Nanobody substitutions at the interface with an HxlR family regulator

An aspartate in a loop, flanked by an arginine, was the most distinctive residue of this site on the target, an HxlR family transcriptional regulator from Micrococcales. The site also took in a short strand and a helix with a largely hydrophobic face. All the structures and effects described here were computed from models of the interface, and none was measured.

Target sequence: MTDRTSSRSDLPIEEAVGGACPSFVTAMDIIGRRWTGIIIEAIGRDCTGFAEISRFVGHIGDTMLAKRLRELETDGLVERTVVDTRPLRVRYTLTIAGLALLPILEDITSWGHAYGATENPTGTSDTHERDTRTTEEN

Starting nanobody sequence: EVQLVESGGGLVQPGGSLTLSCAASGFTYPIDFMAWYRQAPGKKRELVAGITRKGTSSYMDSVKGRFTISRDNAKNSVYLQMNSLRAEDTAVYYCAAYEYGKGSRLYWGQGTLVTVSS

Numbering is sequential along each chain and follows no antibody scheme. That aspartate, target D46, accepted hydrogen bonds from T52 and the backbone of K54 in the binder's CDR2, while binder T56 and S58 met the strand. Along the target's helix, the binder's framework L47 covered I96, L99 and A100, and its CDR1 residue F33 covered L102 and P103. In CDR3, binder Y98, Y100 and L106 rested on target E106, R45 and P103, respectively. This design was the first baseline, meaning the best design so far, on which each round was built and against which it was judged.

Round 1 made the substitution G50L in CDR2, and the predicted effect was strongly negative. The glycine had only grazed target I96 and L99, and with leucine the binder could not be placed reliably. Those hydrophobic neighbours might seem to invite a leucine, but there was probably no room for one.

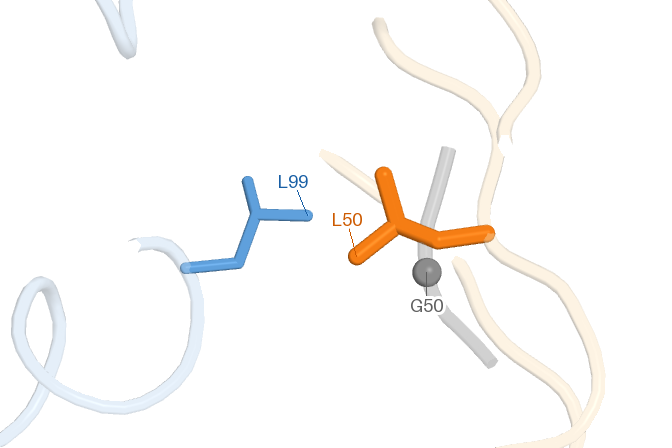
G50L near target L99, with the old side chain in gray, the new one in orange and the target in blue. Dashes in these pictures mark polar contacts in a single prediction; only those that persist from model to model count as bonds in the text.

Round 2 combined G50L with Y98N in CDR3, a pair expected to reduce affinity greatly. The tyrosine had lain against target E106, and again no dependable binding mode emerged. Since G50L alone had done similar damage, this said little about the asparagine.

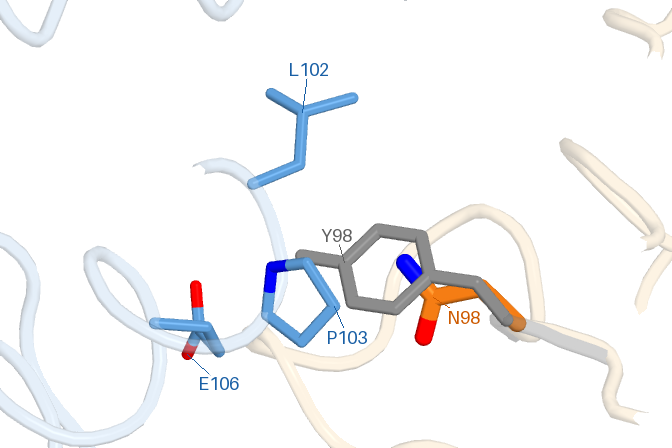
Y98N beside target L102, P103 and E106, with the variant laid onto the earlier design's pose.

In round 3, Y59V in CDR2 and G103W in CDR3 together had a negative predicted effect. Binder position 59 stayed marginal to target I96, and the tryptophan just brushed target E129, where glycine had made no lasting contact. The binder moved, bringing its R53 against target N138. Neither new side chain found a firm partner, and the loss could not be assigned to one of them.

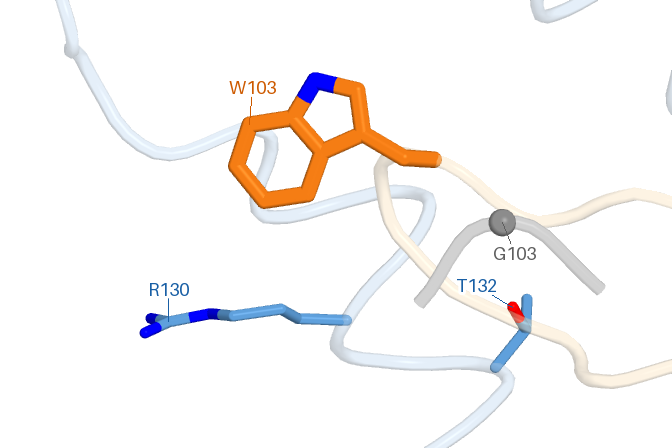
G103W with target R130 and T132.

Round 4 tried K102E in CDR3, and the predicted effect was neutral. Neither lysine nor glutamate held a stable contact with the target, which probably explains why reversing the charge mattered so little. The lysine stayed.

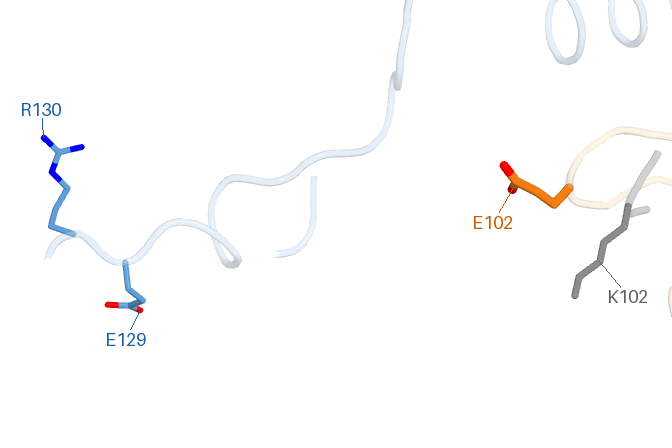
K102E with target E129 and R130.

Y98N on its own, in round 5, was expected to reduce affinity. The ring that had leaned on target E106 gave way to a short polar amide, and the model no longer settled on a trustworthy arrangement. This suggested that the position needed more nonpolar surface than asparagine offers.

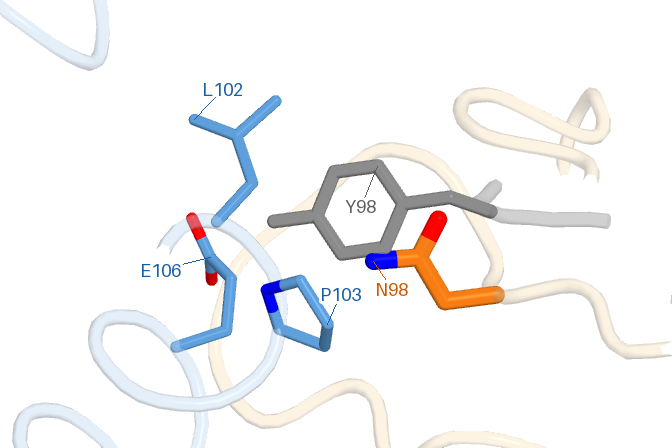
Y98N near target L102, P103 and E106.

Round 6 put Y98L at the same position, and the predicted effect was positive. Leucine preserved the contact with target E106 and also reached target L102, a turn away on the helix. A compact aliphatic group apparently fitted this face better than the longer tyrosine, while supplying the hydrophobic surface that asparagine lacked. Y98L entered the baseline.

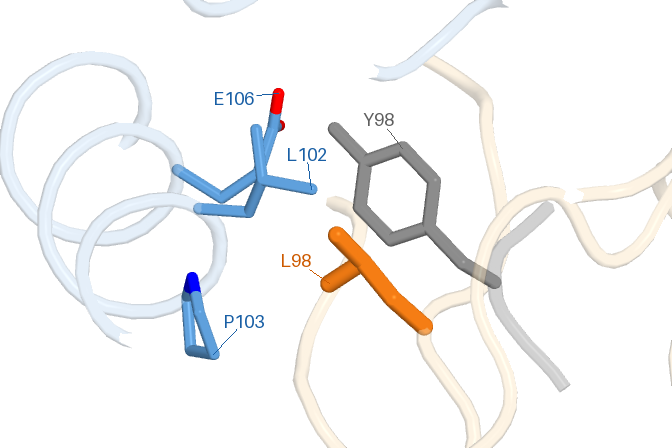
Y98L near target L102, P103 and E106.

Round 7 introduced S58I in CDR2, which was expected to reduce affinity sharply. The serine had hydrogen-bonded to the backbone of target L94 while nestling against T95 and I96. Isoleucine has no hydroxyl to make that bond and takes more space, and either could explain why the complex became uncertain.

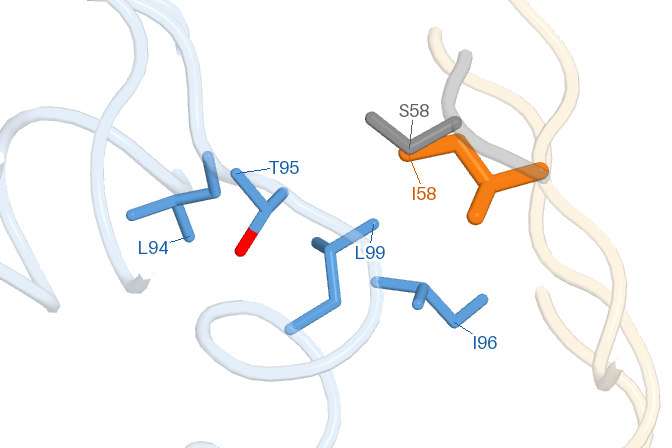
S58I among target L94, T95, I96 and L99.

With T56E in CDR2, round 8 left predicted affinity essentially unchanged. A hydrogen bond to target R91 became a salt bridge, and contact with target T93 persisted. An exposed ion pair often gains little over a hydrogen bond because both charges must shed water, which may have applied here. The substitution was not kept.

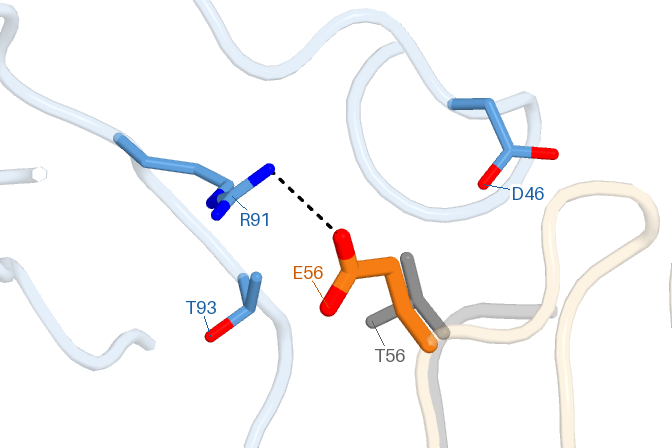
T56E with target D46, R91 and T93.

The substitution in round 9 was Y100N in CDR3, and its predicted effect was negative. Tyrosine had lain along target R45, whereas asparagine hardly reached it. Arginine offers a hydrocarbon stem and a flat head to lean on, and the small amide probably made poor use of either.

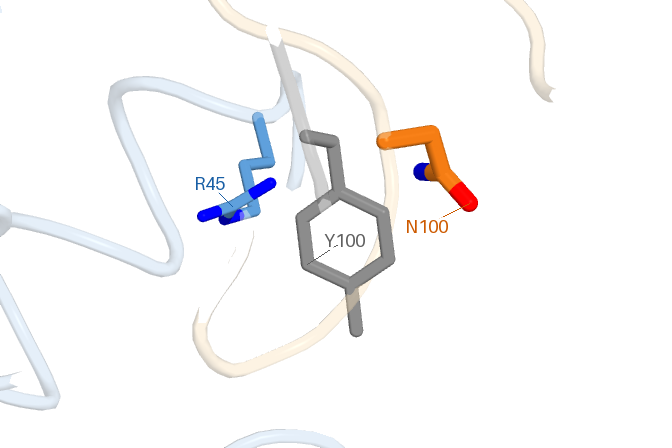
Y100N beside target R45.

Round 10 tested S58Y, with a strongly negative predicted effect. In place of serine's close fit against target L94, T95 and I96, there was no credible docked arrangement. Tyrosine does carry a hydroxyl, but at the far end of a ring, presumably too distant to make the same backbone bond.

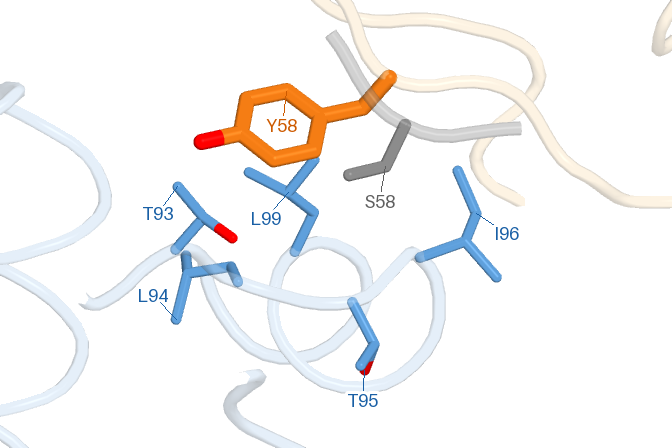
S58Y among target T93, L94, T95, I96 and L99.

S58T followed in round 11 and was expected to reduce affinity by a wide margin. Threonine retained the bond to the target L94 backbone and the contacts with T95 and I96, and even added target L99, but the binder was displaced. The contacts alone did not explain the loss. Taken with isoleucine and tyrosine, the result pointed to a space too tight for even an extra methyl group.

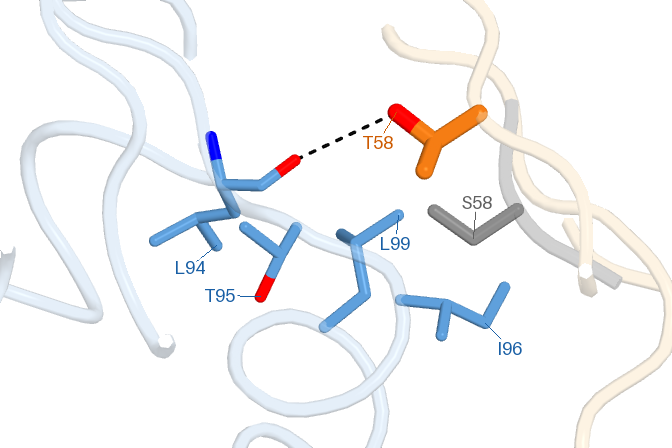
S58T among target L94, T95, I96 and L99.

For F33Y in CDR1, round 12 gave a negative predicted effect. In the baseline the phenylalanine now sat on target L99 and L102, and tyrosine did likewise. However, the binder repositioned, and although its R105 backbone gained a hydrogen bond to target E106, its L98 came away from target L102. The added hydroxyl may have been hard to accommodate on this hydrophobic patch.

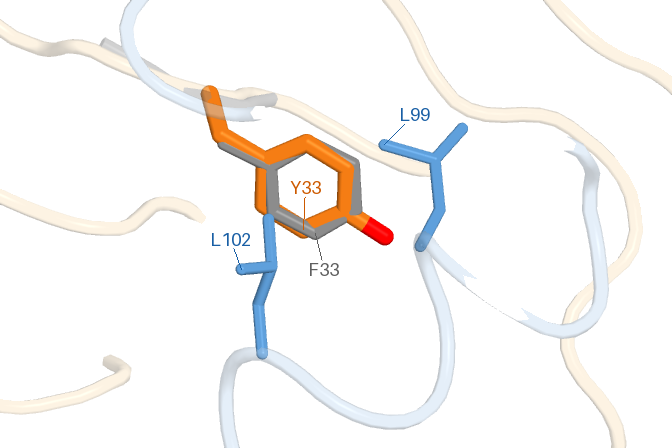
F33Y with target L99 and L102, the old binder laid onto the new pose.

Round 13 paired T56N with K102T, and together they were expected to enhance affinity. The asparagine hydrogen-bonded to target D46 as well as R91 and stayed against T93. An amide can donate and accept at once, which suits a spot between an acid and a base. The new threonine also met target H113, where lysine had lacked a regular partner, so the credit could not be divided. Both joined Y98L in the baseline.

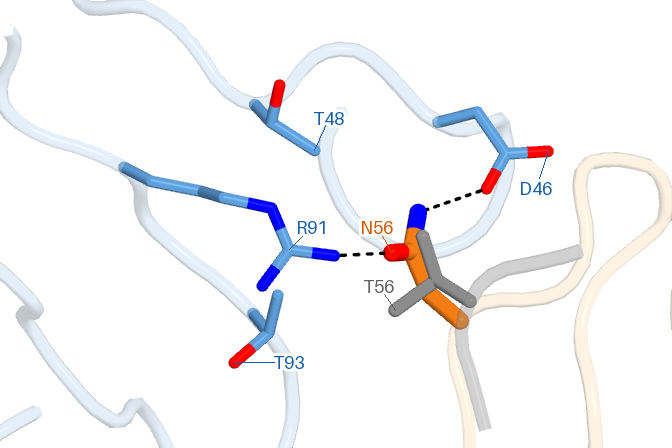
T56N with target D46, T48, R91 and T93.

Round 14 made R53N in CDR2, with no appreciable predicted effect. Both residues only skimmed target D46, so the arginine's charge seemed to contribute little. A new contact between binder S104 and target E106 brought no evident benefit, and the baseline stood.

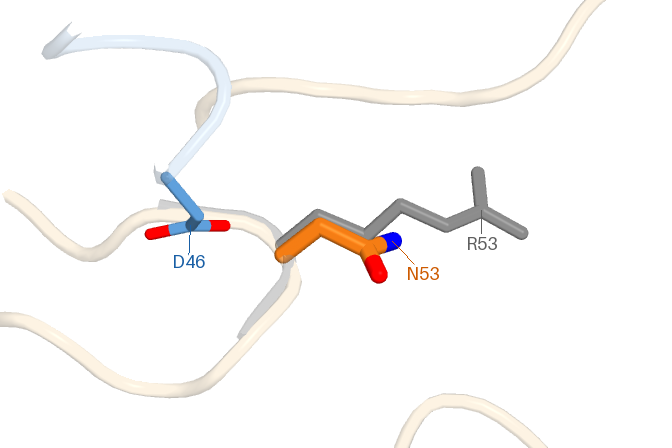
R53N beside target D46.

In round 15, N56D was expected to reduce affinity severely. Aspartate formed a salt bridge with target R91 and still touched T93, but it put a negative charge next to target D46, where the amide had donated a hydrogen bond, and the binder shifted. Repulsion was the likely cause. Glutamate had been tolerated in place of threonine, perhaps because its longer chain could hold the charge farther from D46.

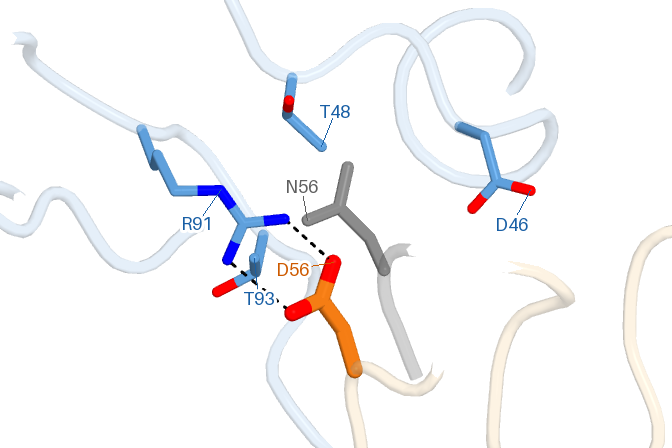
N56D with target D46, T48, R91 and T93.

Round 16 brought Y100V, whose predicted effect was positive. Valine stayed on target R45 and also met target E41, while the backbones of binder G101 and T102 gained hydrogen bonds to target E106. A small, branched, nonpolar side chain may have let CDR3 settle closer to the helix. Smaller size alone was an unlikely explanation, given the result with asparagine. Y100V was carried forward.

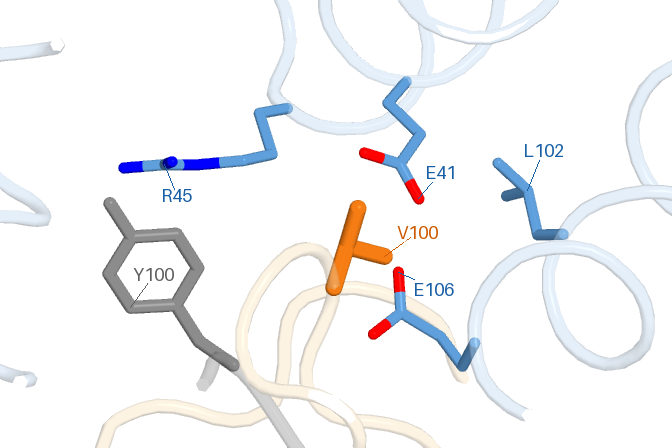
Y100V with target E41, R45, L102 and E106, the old binder laid onto the new pose.

N56V and G103M came together in round 17, and the predicted effect was negative and large. Valine remained against target T93 but could not hydrogen-bond to D46 or R91. The glycine's backbone had bonded to target E106, whereas methionine made only glancing contact with target T109. As the binder moved, its L98 left target L102 and P103, and its V100 left target E41. Each substitution removed polar bonding, so either or both could have been responsible.

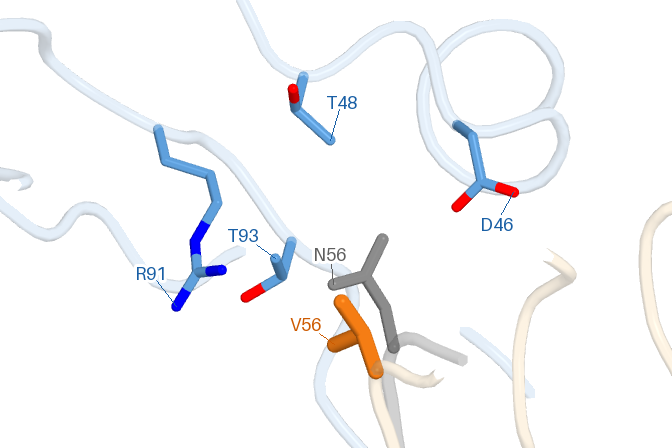
N56V with target D46, T48, R91 and T93.

Round 18 combined P30E in CDR1 with L98W, and the pair was expected to reduce affinity substantially. Proline's faint contact with target R133 disappeared, and tryptophan held target L102 but not P103 or E106. In the altered pose binder T52 pressed against target D46, but binder V100 lost target E41, and the G101 and T102 backbones lost their bonds to target E106. The bulky indole plausibly pushed CDR3 away, although it was not tested alone.

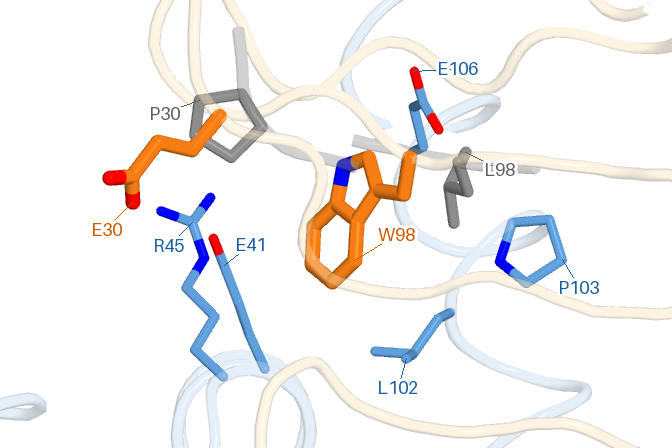
L98W and P30E with target E41, R45, L102, P103 and E106.

The best design overall was the baseline from round 16, carrying T56N, Y98L, Y100V and K102T. Its interface was modelled with confidence, and the combined predicted effect relative to the start was strongly positive.

Final nanobody sequence: EVQLVESGGGLVQPGGSLTLSCAASGFTYPIDFMAWYRQAPGKKRELVAGITRKGNSSYMDSVKGRFTISRDNAKNSVYLQMNSLRAEDTAVYYCAALEVGTGSRLYWGQGTLVTVSS

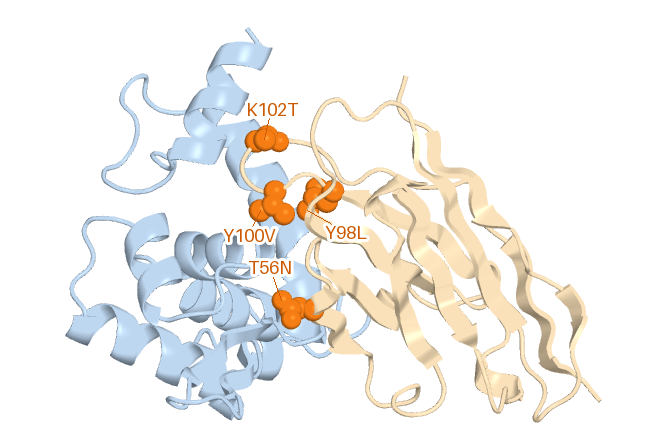
The whole final complex, with the target in pale blue, the binder in pale orange and the side chains that differ from the start as orange spheres.

On the target's helix, the predictions favored hydrophobic side chains of well-matched size. Binder L47 covered target I96, L99 and A100, binder F33 covered target L99 and L102, and binder L106 lay on target P103. Leucine was the preferred residue tried at binder position 98, and valine at 100, against target E41 and R45. With these in place, the backbone of binder residues 101 to 103 hydrogen-bonded to target E106.

At the loop and strand, the predictions favored small, neutral hydrogen-bonding groups: serine at binder position 58 for the target L94 backbone, and asparagine at 56 to span target D46 and R91. Binder T52 and the backbones of R53 and K54 also held D46, while binder Y29 and D32 engaged target R133 through packing and a salt bridge.

The models argued against leucine in place of binder G50, anything larger than serine at 58, a ring hydroxyl at 33, aspartate at 56, and asparagine at 98 or 100. Tryptophan at 98, valine at 56 and bulky residues at 103 also looked unfavorable, though only in paired substitutions. Throughout, the predictions favored side chains that fitted the existing binding mode over those that gained a contact while displacing the binder.